# Substitutions in a nanobody against the signal recognition particle 19 kDa protein

The target is the signal recognition particle 19 kDa protein from Thermoprotei.

Target sequence: MNFFPKRILWLSYFDPNIPRRLGRRIPKKSLIRRPRPEEILEACKSLGIKCEINKEKRYPRLWYQESFMITAYYDGKKTELIKSLLKILQNIIRK

Starting nanobody, numbered sequentially: EVQLVESGGGVVQPGGSLRLSCVASRITSRLPVMAWYRQTPGNQRDWLATIFLTGITNYADSVKGRFTVSRDNAKNTVYLQMNSLRPEDTALYYCRDRIRGYWGQGTLVTVSS

Folding the sequences together gives this model.
Amino acid sequence: MNFFPKRILWLSYFDPNIPRRLGRRIPKKSLIRRPRPEEILEACKSLGIKCEINKEKRYPRLWYQESFMITAYYDGKKTELIKSLLKILQNIIRK
Amino acid sequence: EVQLVESGGGVVQPGGSLRLSCVASRITSRLPVMAWYRQTPGNQRDWLATIFLTGITNYADSVKGRFTVSRDNAKNTVYLQMNSLRPEDTALYYCRDRIRGYWGQGTLVTVSS
């Protein structure tokens, strides 16, 4: 039985239209819009990691928005993962 | 059992270069997300660099601009090119499979005159 570390991320981490105090974890101008859930999954696949999205769970401060929970199976630091996902998302979400 | 074997360590003068290799053996699938670490006596292993399946890389600030990680998926090998080496780079260097948690045995790099 293998235990893979997991990191809990929120879609709002990648939303350029909210302030950092509400959960944004990327530079404001690094994306033109919040990624769709399927774009997150595409980015994970490109990195070679397994990700799952739970649309039944929402970021507590943003419960009224589509800020879904992302489970990424990855044993590195969350900040490293966010940076790497952002690089892929910038190619998917151009201009 | 999958084995990760590092090689390419040795003694080099300050300012010199070395290229480390990490080869997977007894593997049934491609190398996933891989990383390099180093360790000095009495300290925990320090993360240096990560390379993802697509070739995307991240580096620790202490080595950014001097070290370059790369991969050759056909050979199940990851490399660490180390340039402008300094005495503080002296350490035991490890590769790690960041998905399955495997470690290599390490290869020693000594930077001294």
């Amino acid at each position: 039985m293998n235990f893979f570390p997991k990191r809990i991320l929120w879609l709002s981490y990648f939303d350029p239209n909210i302030p950092r105090r509400l959960g944004r974890r990327i530079p404001k101008k690094s994306l033109i819009r919040r990624p769709r859930p399927e774009e997150i999954l595409e980015a994970c696949k490109s990195l070679g990691i397994k990700c799952e999205i739970n649309k039944e769970k929402r970021y507590p401060r943003l419960w009224y928005q589509e800020s879904f929970m992302i489970t990424a199976y990855y044993d590195g630091k969350k900040t490293e993962l966010i940076k790497s996902l952002l690089k892929i998302l910038q190619n998917i979400i151009r201009k | 059992e999958v084995q990760l074997v590092e090689s390419g360590g040795g003694v080099v003068q300050p300012g010199g270069s070395l290229r480390l290799s990490c080869v997977a053996s007894r593997i049934t699938s491609r190398l996933p997300v891989m990383a390099w670490y180093r360790q000095t006596p009495g300290n925990q292993r320090d993360w240096l660099a990560t390379i993802f399946l697509t070739g995307i890389t991240n580096y620790a600030d202490s080595v950014k601009g001097r070290f370059t990680v790369s991969r050759d998926n056909a050979k199940n090998t990851v490399y660490l090119q180390m340039n402008s080496l300094r005495p503080e780079d002296t350490a035991l260097y490890y590769c790690r499979d960041r998905i399955r948690g495997y470690w290599g045995q390490g290869t020693l790099v000594t930077v001294s005159s």

All structures and binding changes described here are computational predictions, not experimental observations.

## 1. Position 98

Changing the binder's Arg98 to Gln, in CDR3, leaves predicted binding essentially unchanged. Neither version docks reliably, so the lost charge cannot be tied to a contact. The starting design remains the incumbent, the best so far.

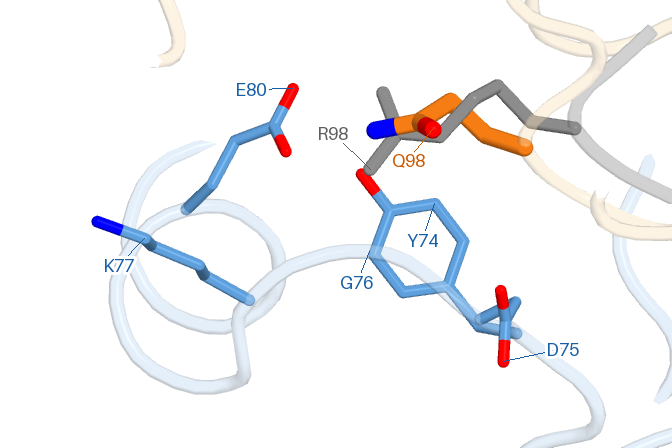
Arg98 to Gln, with the old side chain gray, the new one orange and target residues, including Tyr74, Asp75 and Glu80, blue. Here and below, any dashes link polar atoms that lie close in one sampled model; only those that persist from model to model count as bonds in the text.

## 2. Position 99

The CDR3 mutant Ile99 to Pro scores below the incumbent. Proline restricts the backbone and removes its amide hydrogen, but with both poses uncertain, no contact explains the result.

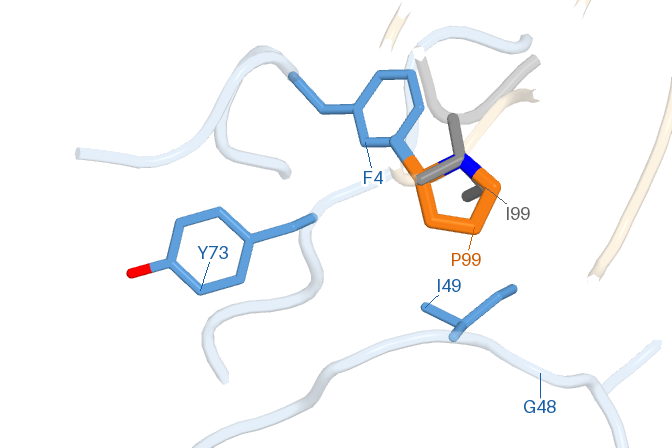
Ile99 to Pro, with target Phe4, Gly48, Ile49 and Tyr73.

## 3. Position 58

Substituting Asn58 to Gln in CDR2 gives a poorer predicted binder. The amide gains a methylene of reach, but there is still no dependable pose in which to interpret this.

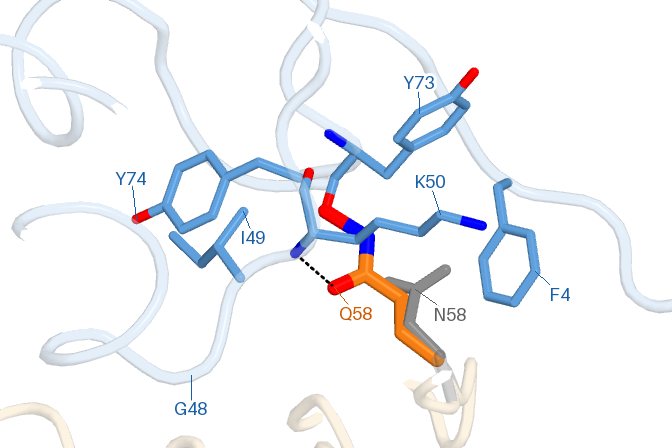
Asn58 to Gln near target Ile49, Tyr73 and Tyr74, with the old binder laid onto the new pose.

## 4. Positions 53 and 58

Together, Leu53 to Thr and Asn58 to Tyr are predicted to destabilize the complex. CDR2 loses a hydrophobic side chain and gains an aromatic one. Docking stays unresolved, neither substitution can be singled out, and the starting design stands.

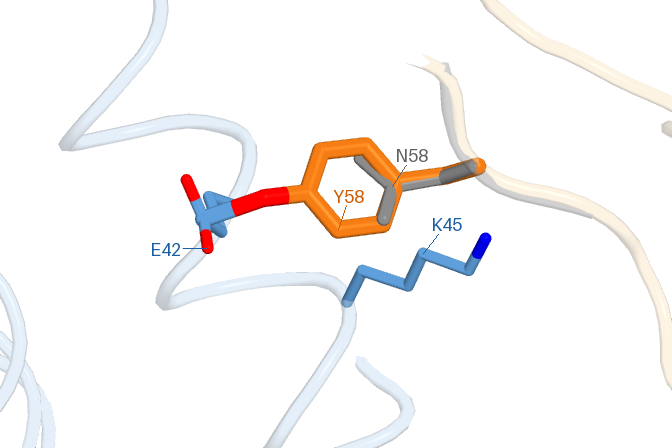
Asn58 to Tyr near target Glu42 and Lys45, with the old binder laid onto the new pose.

## 5. Positions 34 and 57

With Met34 to Val in CDR1 and Thr57 to Asp in CDR2, the modelled interface improves, and this mutant becomes the incumbent. A credible pose emerges, in which Asp57 forms a backbone hydrogen bond to target Lys87. Val34 has no consistent target contact, so any contribution from it is presumably indirect.

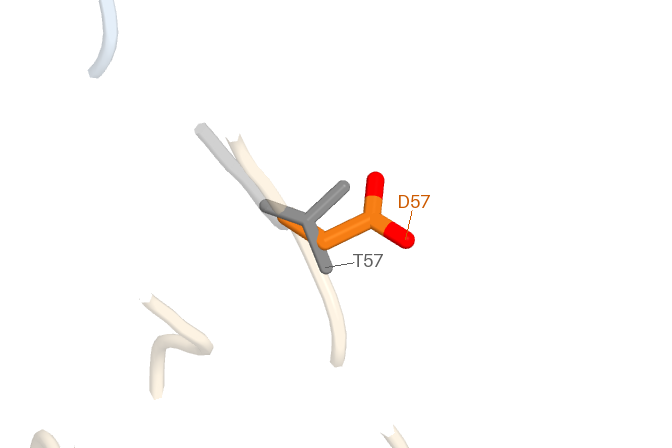
Thr57 to Asp, with no target residue close enough to be drawn.

## 6. Positions 96 and 101

The CDR3 pair Arg96 to Asn and Gly101 to Ser scores far below the incumbent. Arg96 forms a salt bridge with target Asp75, which Gly101 only grazes, whereas the mutant has no reliable pose. Losing the positive charge is a plausible cause, although replacing the flexible glycine may also matter.

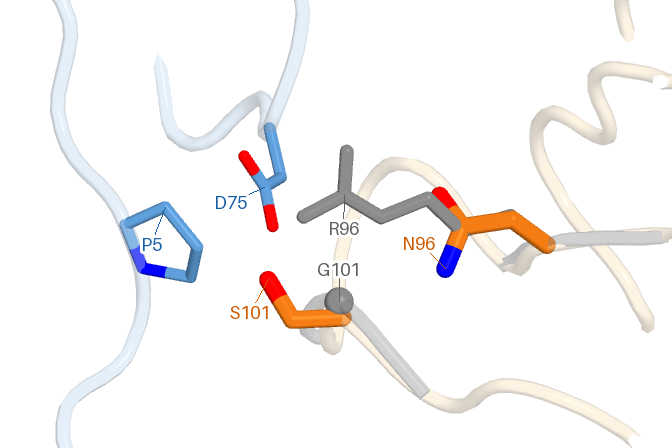
Arg96 to Asn and Gly101 to Ser, laid onto the earlier pose with target Pro5 and Asp75.

## 7. Position 32

The modelled interface deteriorates on changing Pro32 to Asn in CDR1. The proline lightly contacts target Leu47 and Gly48, and without it the pose becomes uncertain. Its rigid ring may help hold the loop in shape.

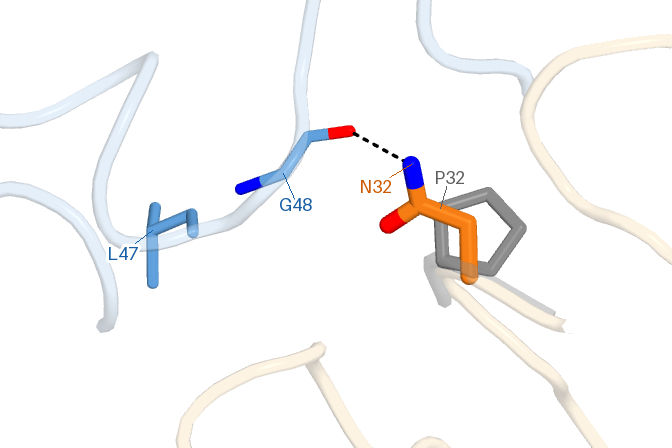
Pro32 to Asn, with target Leu47 and Gly48.

## 8. Position 54

Thr54 to Ile, in CDR2, yields a better predicted binder and is carried forward. Threonine rests against target Ser46; isoleucine keeps that contact and also reaches target Ile88. A longer, nonpolar side chain appears to suit the surface between these helical residues.

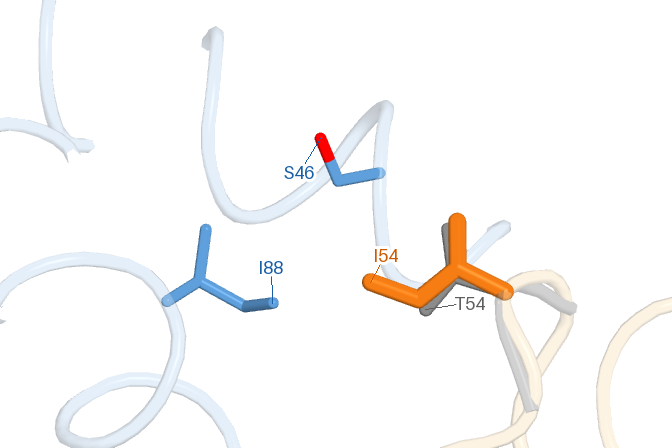
Thr54 to Ile, with target Ser46 and Ile88.

## 9. Positions 53 and 54

Combining Leu53 to Met with Ile54 to Phe is predicted to destabilize the complex. Like leucine, Met53 pairs its backbone with target Leu47 and lies against Gly48. Phe54 retains target Ser46 but loses Ile88, while the binder's Ile56 gains packing on target Leu47. The ring may fit less well than isoleucine, though its effect is not isolated.

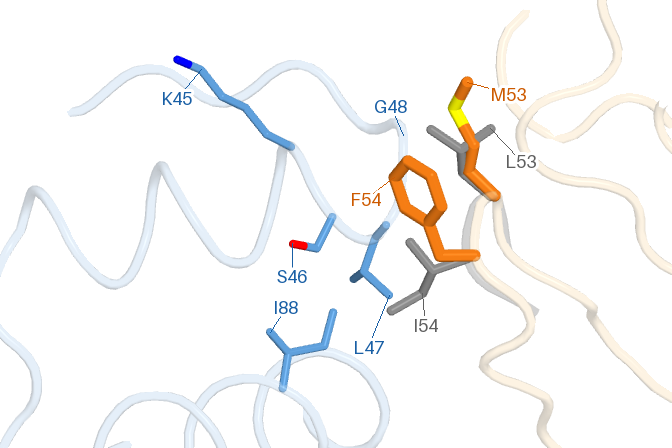
Leu53 to Met and Ile54 to Phe, with target Ser46, Leu47, Gly48 and Ile88.

## 10. Position 32

Pro32 to Asn, now in the Ile54 background, scores below the incumbent. Both residues pack against target Gly48, and asparagine adds a hydrogen bond to its backbone. That bond apparently fails to repay the loss of proline's rigidity or the cost of desolvating an amide.

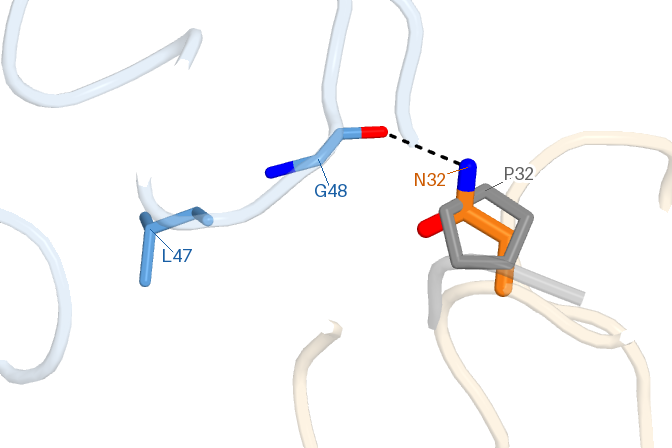
Pro32 to Asn, with target Leu47 and Gly48.

## 11. Position 57

Reverting Asp57 to Thr is predicted to stabilize the complex, and the reversion is kept. In the incumbent, Asp57 now only brushes target Lys87, whereas threonine restores the backbone hydrogen bond. Its branched side chain may favor a suitable extended conformation. The earlier paired gain may therefore have owed more to Val34 than to the acid.

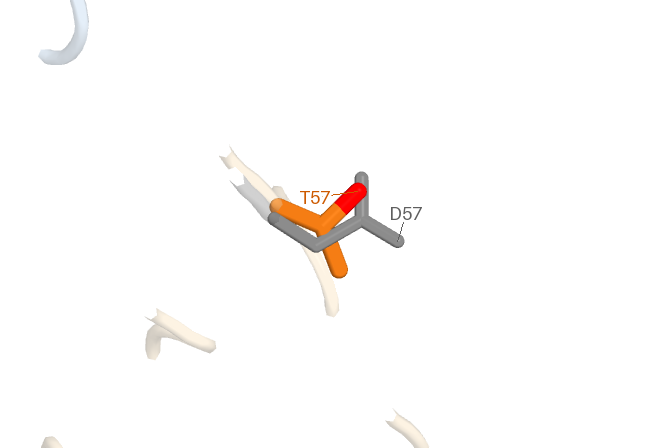
Asp57 to Thr, with no target residue near enough to be shown.

## 12. Positions 53 and 58

Leu53 to Phe with Asn58 to Ser makes a much poorer predicted binder. Phe53 keeps the backbone bond to target Leu47, but both it and the binder's Pro32 lose their packing on target Gly48. Asn58 hydrogen-bonds to target Ser84 and Lys87, while the shorter serine merely skims target Glu80. New packing of the binder's Phe52 on that glutamate evidently does not compensate.

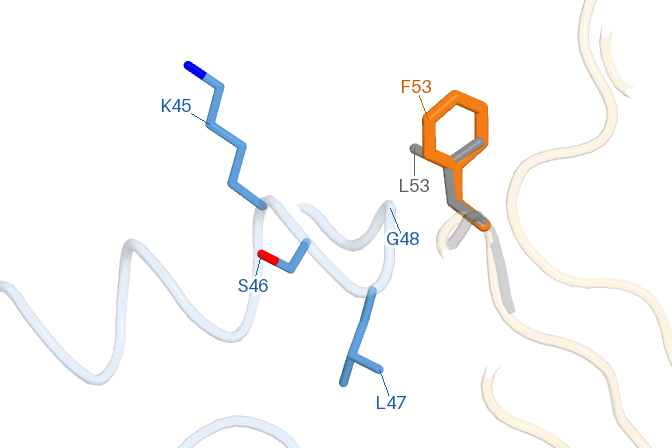
Leu53 to Phe, with target Lys45, Ser46, Leu47 and Gly48.

## 13. Positions 53 and 102

When Leu53 to Phe accompanies Tyr102 to Phe in CDR3, the modelled interface deteriorates sharply. Position 53 again keeps its bond to target Leu47 and loses Gly48, while either ring at 102 makes only glancing contact with target Asn2. Phe53, shared with the preceding mutant, is the likelier cause, perhaps being too bulky to settle against the glycine.

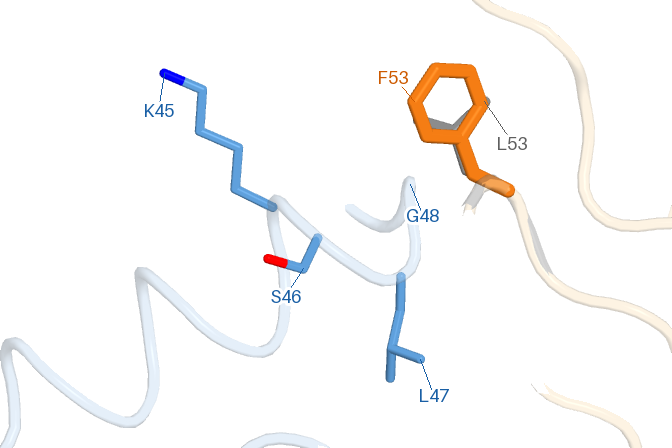
Leu53 to Phe, with the target segment from Lys45 to Gly48.

## 14. Positions 96 and 102

The mutant carrying Arg96 to Lys and Tyr102 to Leu scores above the incumbent and replaces it. Lysine preserves the salt bridge to target Asp75, and leucine gives up the faint contact with target Asn2. Elsewhere, the binder's Asn58 gains a hydrogen bond to target Glu80. A small adjustment of the pose may be responsible, but neither substitution can be credited alone.

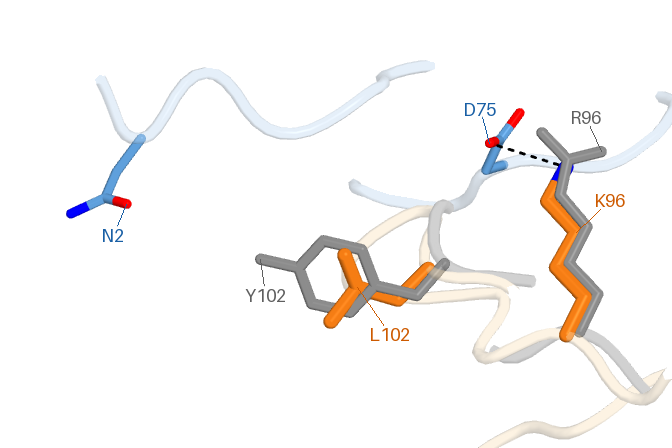
Arg96 to Lys and Tyr102 to Leu, with target Asn2 and Asp75.

## 15. Position 100

Arg100 to Ser, in CDR3, scores about level with the incumbent, which is retained. Arginine packs against target Phe4, while serine only grazes Phe4 and Pro5. This contact near the target's amino terminus seems to contribute little.

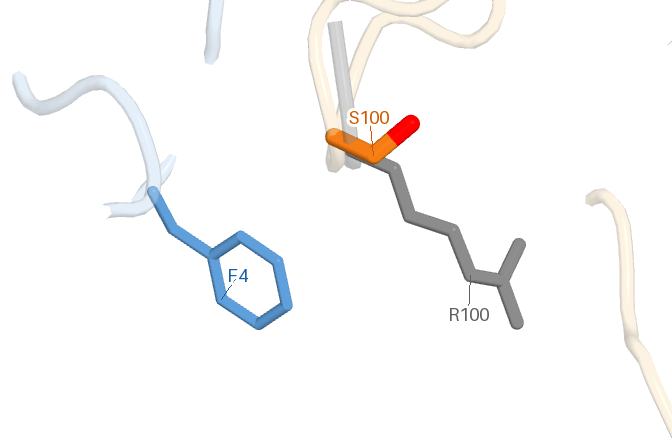
Arg100 to Ser, with target Phe4.

## 16. Position 99

In this background, Ile99 to Pro is predicted to destabilize the complex severely. Isoleucine packs against target Ile49; proline trades this for marginal contacts with target Phe4, Pro5, Gly48 and Tyr73. Lost hydrophobic packing and a constrained CDR3 backbone could both contribute, consistent with the earlier setback from this substitution.

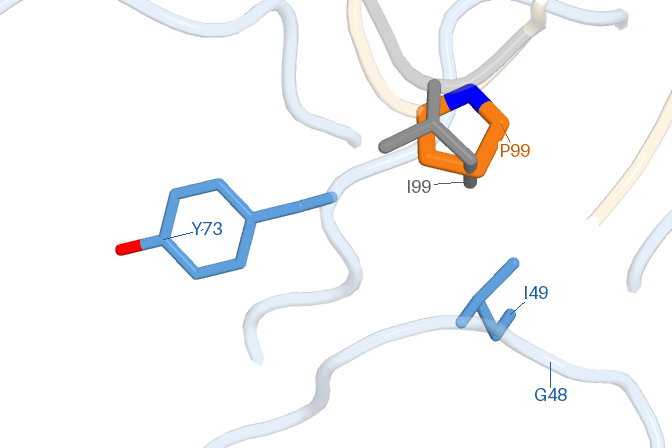
Ile99 to Pro, with target Gly48, Ile49 and Tyr73.

## 17. Positions 33 and 54

Val33 to Ile in CDR1, together with Ile54 to Val, produces a far poorer predicted binder. Val33 lightly touches target Leu47, Gly48, Ile49 and Tyr74, whereas Ile33 packs against the last two. Position 54 keeps target Ser46. However, the binder's Pro32 loses its packing on target Gly48, as does its Phe52 on target Ile49. The extra bulk at 33 may displace these neighbors, though the smaller Val54 could share the blame.

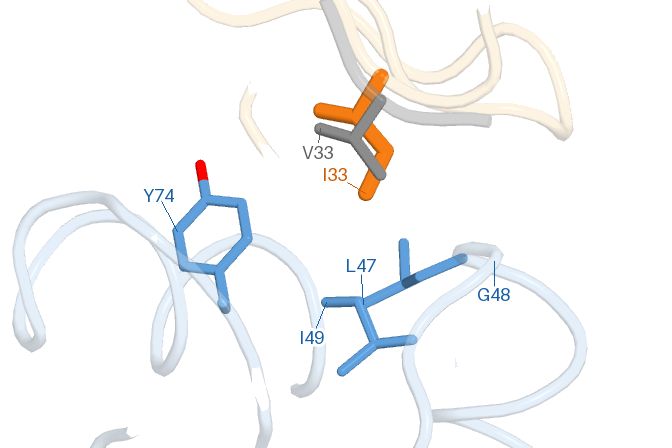
Val33 to Ile, with target Leu47, Gly48, Ile49 and Tyr74.

## What the predictions favor

The best design combines Met34 to Val, Thr54 to Ile, Arg96 to Lys and Tyr102 to Leu. It is a far better predicted binder than the start, with a confidently modelled interface.

Final sequence: EVQLVESGGGVVQPGGSLRLSCVASRITSRLPVVAWYRQTPGNQRDWLATIFLIGITNYADSVKGRFTVSRDNAKNTVYLQMNSLRPEDTALYYCKDRIRGLWGQGTLVTVSS

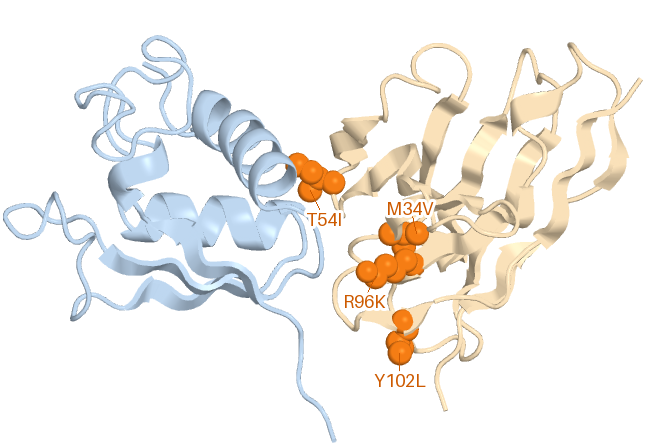
The final complex, with the target pale blue, the binder pale orange and side chains that differ from the start as orange spheres.

The predictions favor closely fitting hydrophobic residues around the target's Ser46 to Ile49 segment. The binder's Pro32 and Leu53 cover Gly48, Leu53 pairs its backbone with Leu47, Ile54 meets Ser46, and Ile99 meets Ile49. The binder's aromatic Phe52 spans target Leu47, Ile49, Tyr74 and Ser84, while its Ile56 lies against target Lys87 and Ile88.

The target's acidic residues favor cations and hydrogen-bond donors. Lys96 in the binder bridges to target Asp75. Arg98 bridges to target Glu80 and hydrogen-bonds to Tyr74 and the Asp75 backbone, although it is varied only before a pose emerges. The binder's Thr50 and Asn58 also bond to target Glu80, Asn58 reaches target Ser84, and Thr57 makes a backbone bond to target Lys87.

In the binder, the predictions argue against proline at 99, asparagine at 32 and aspartate in place of Thr57. Paired substitutions suggest, less firmly, avoiding aromatic rings at 53 and 54, added bulk at 33, a changed side chain at 58 and loss of the charge at 96.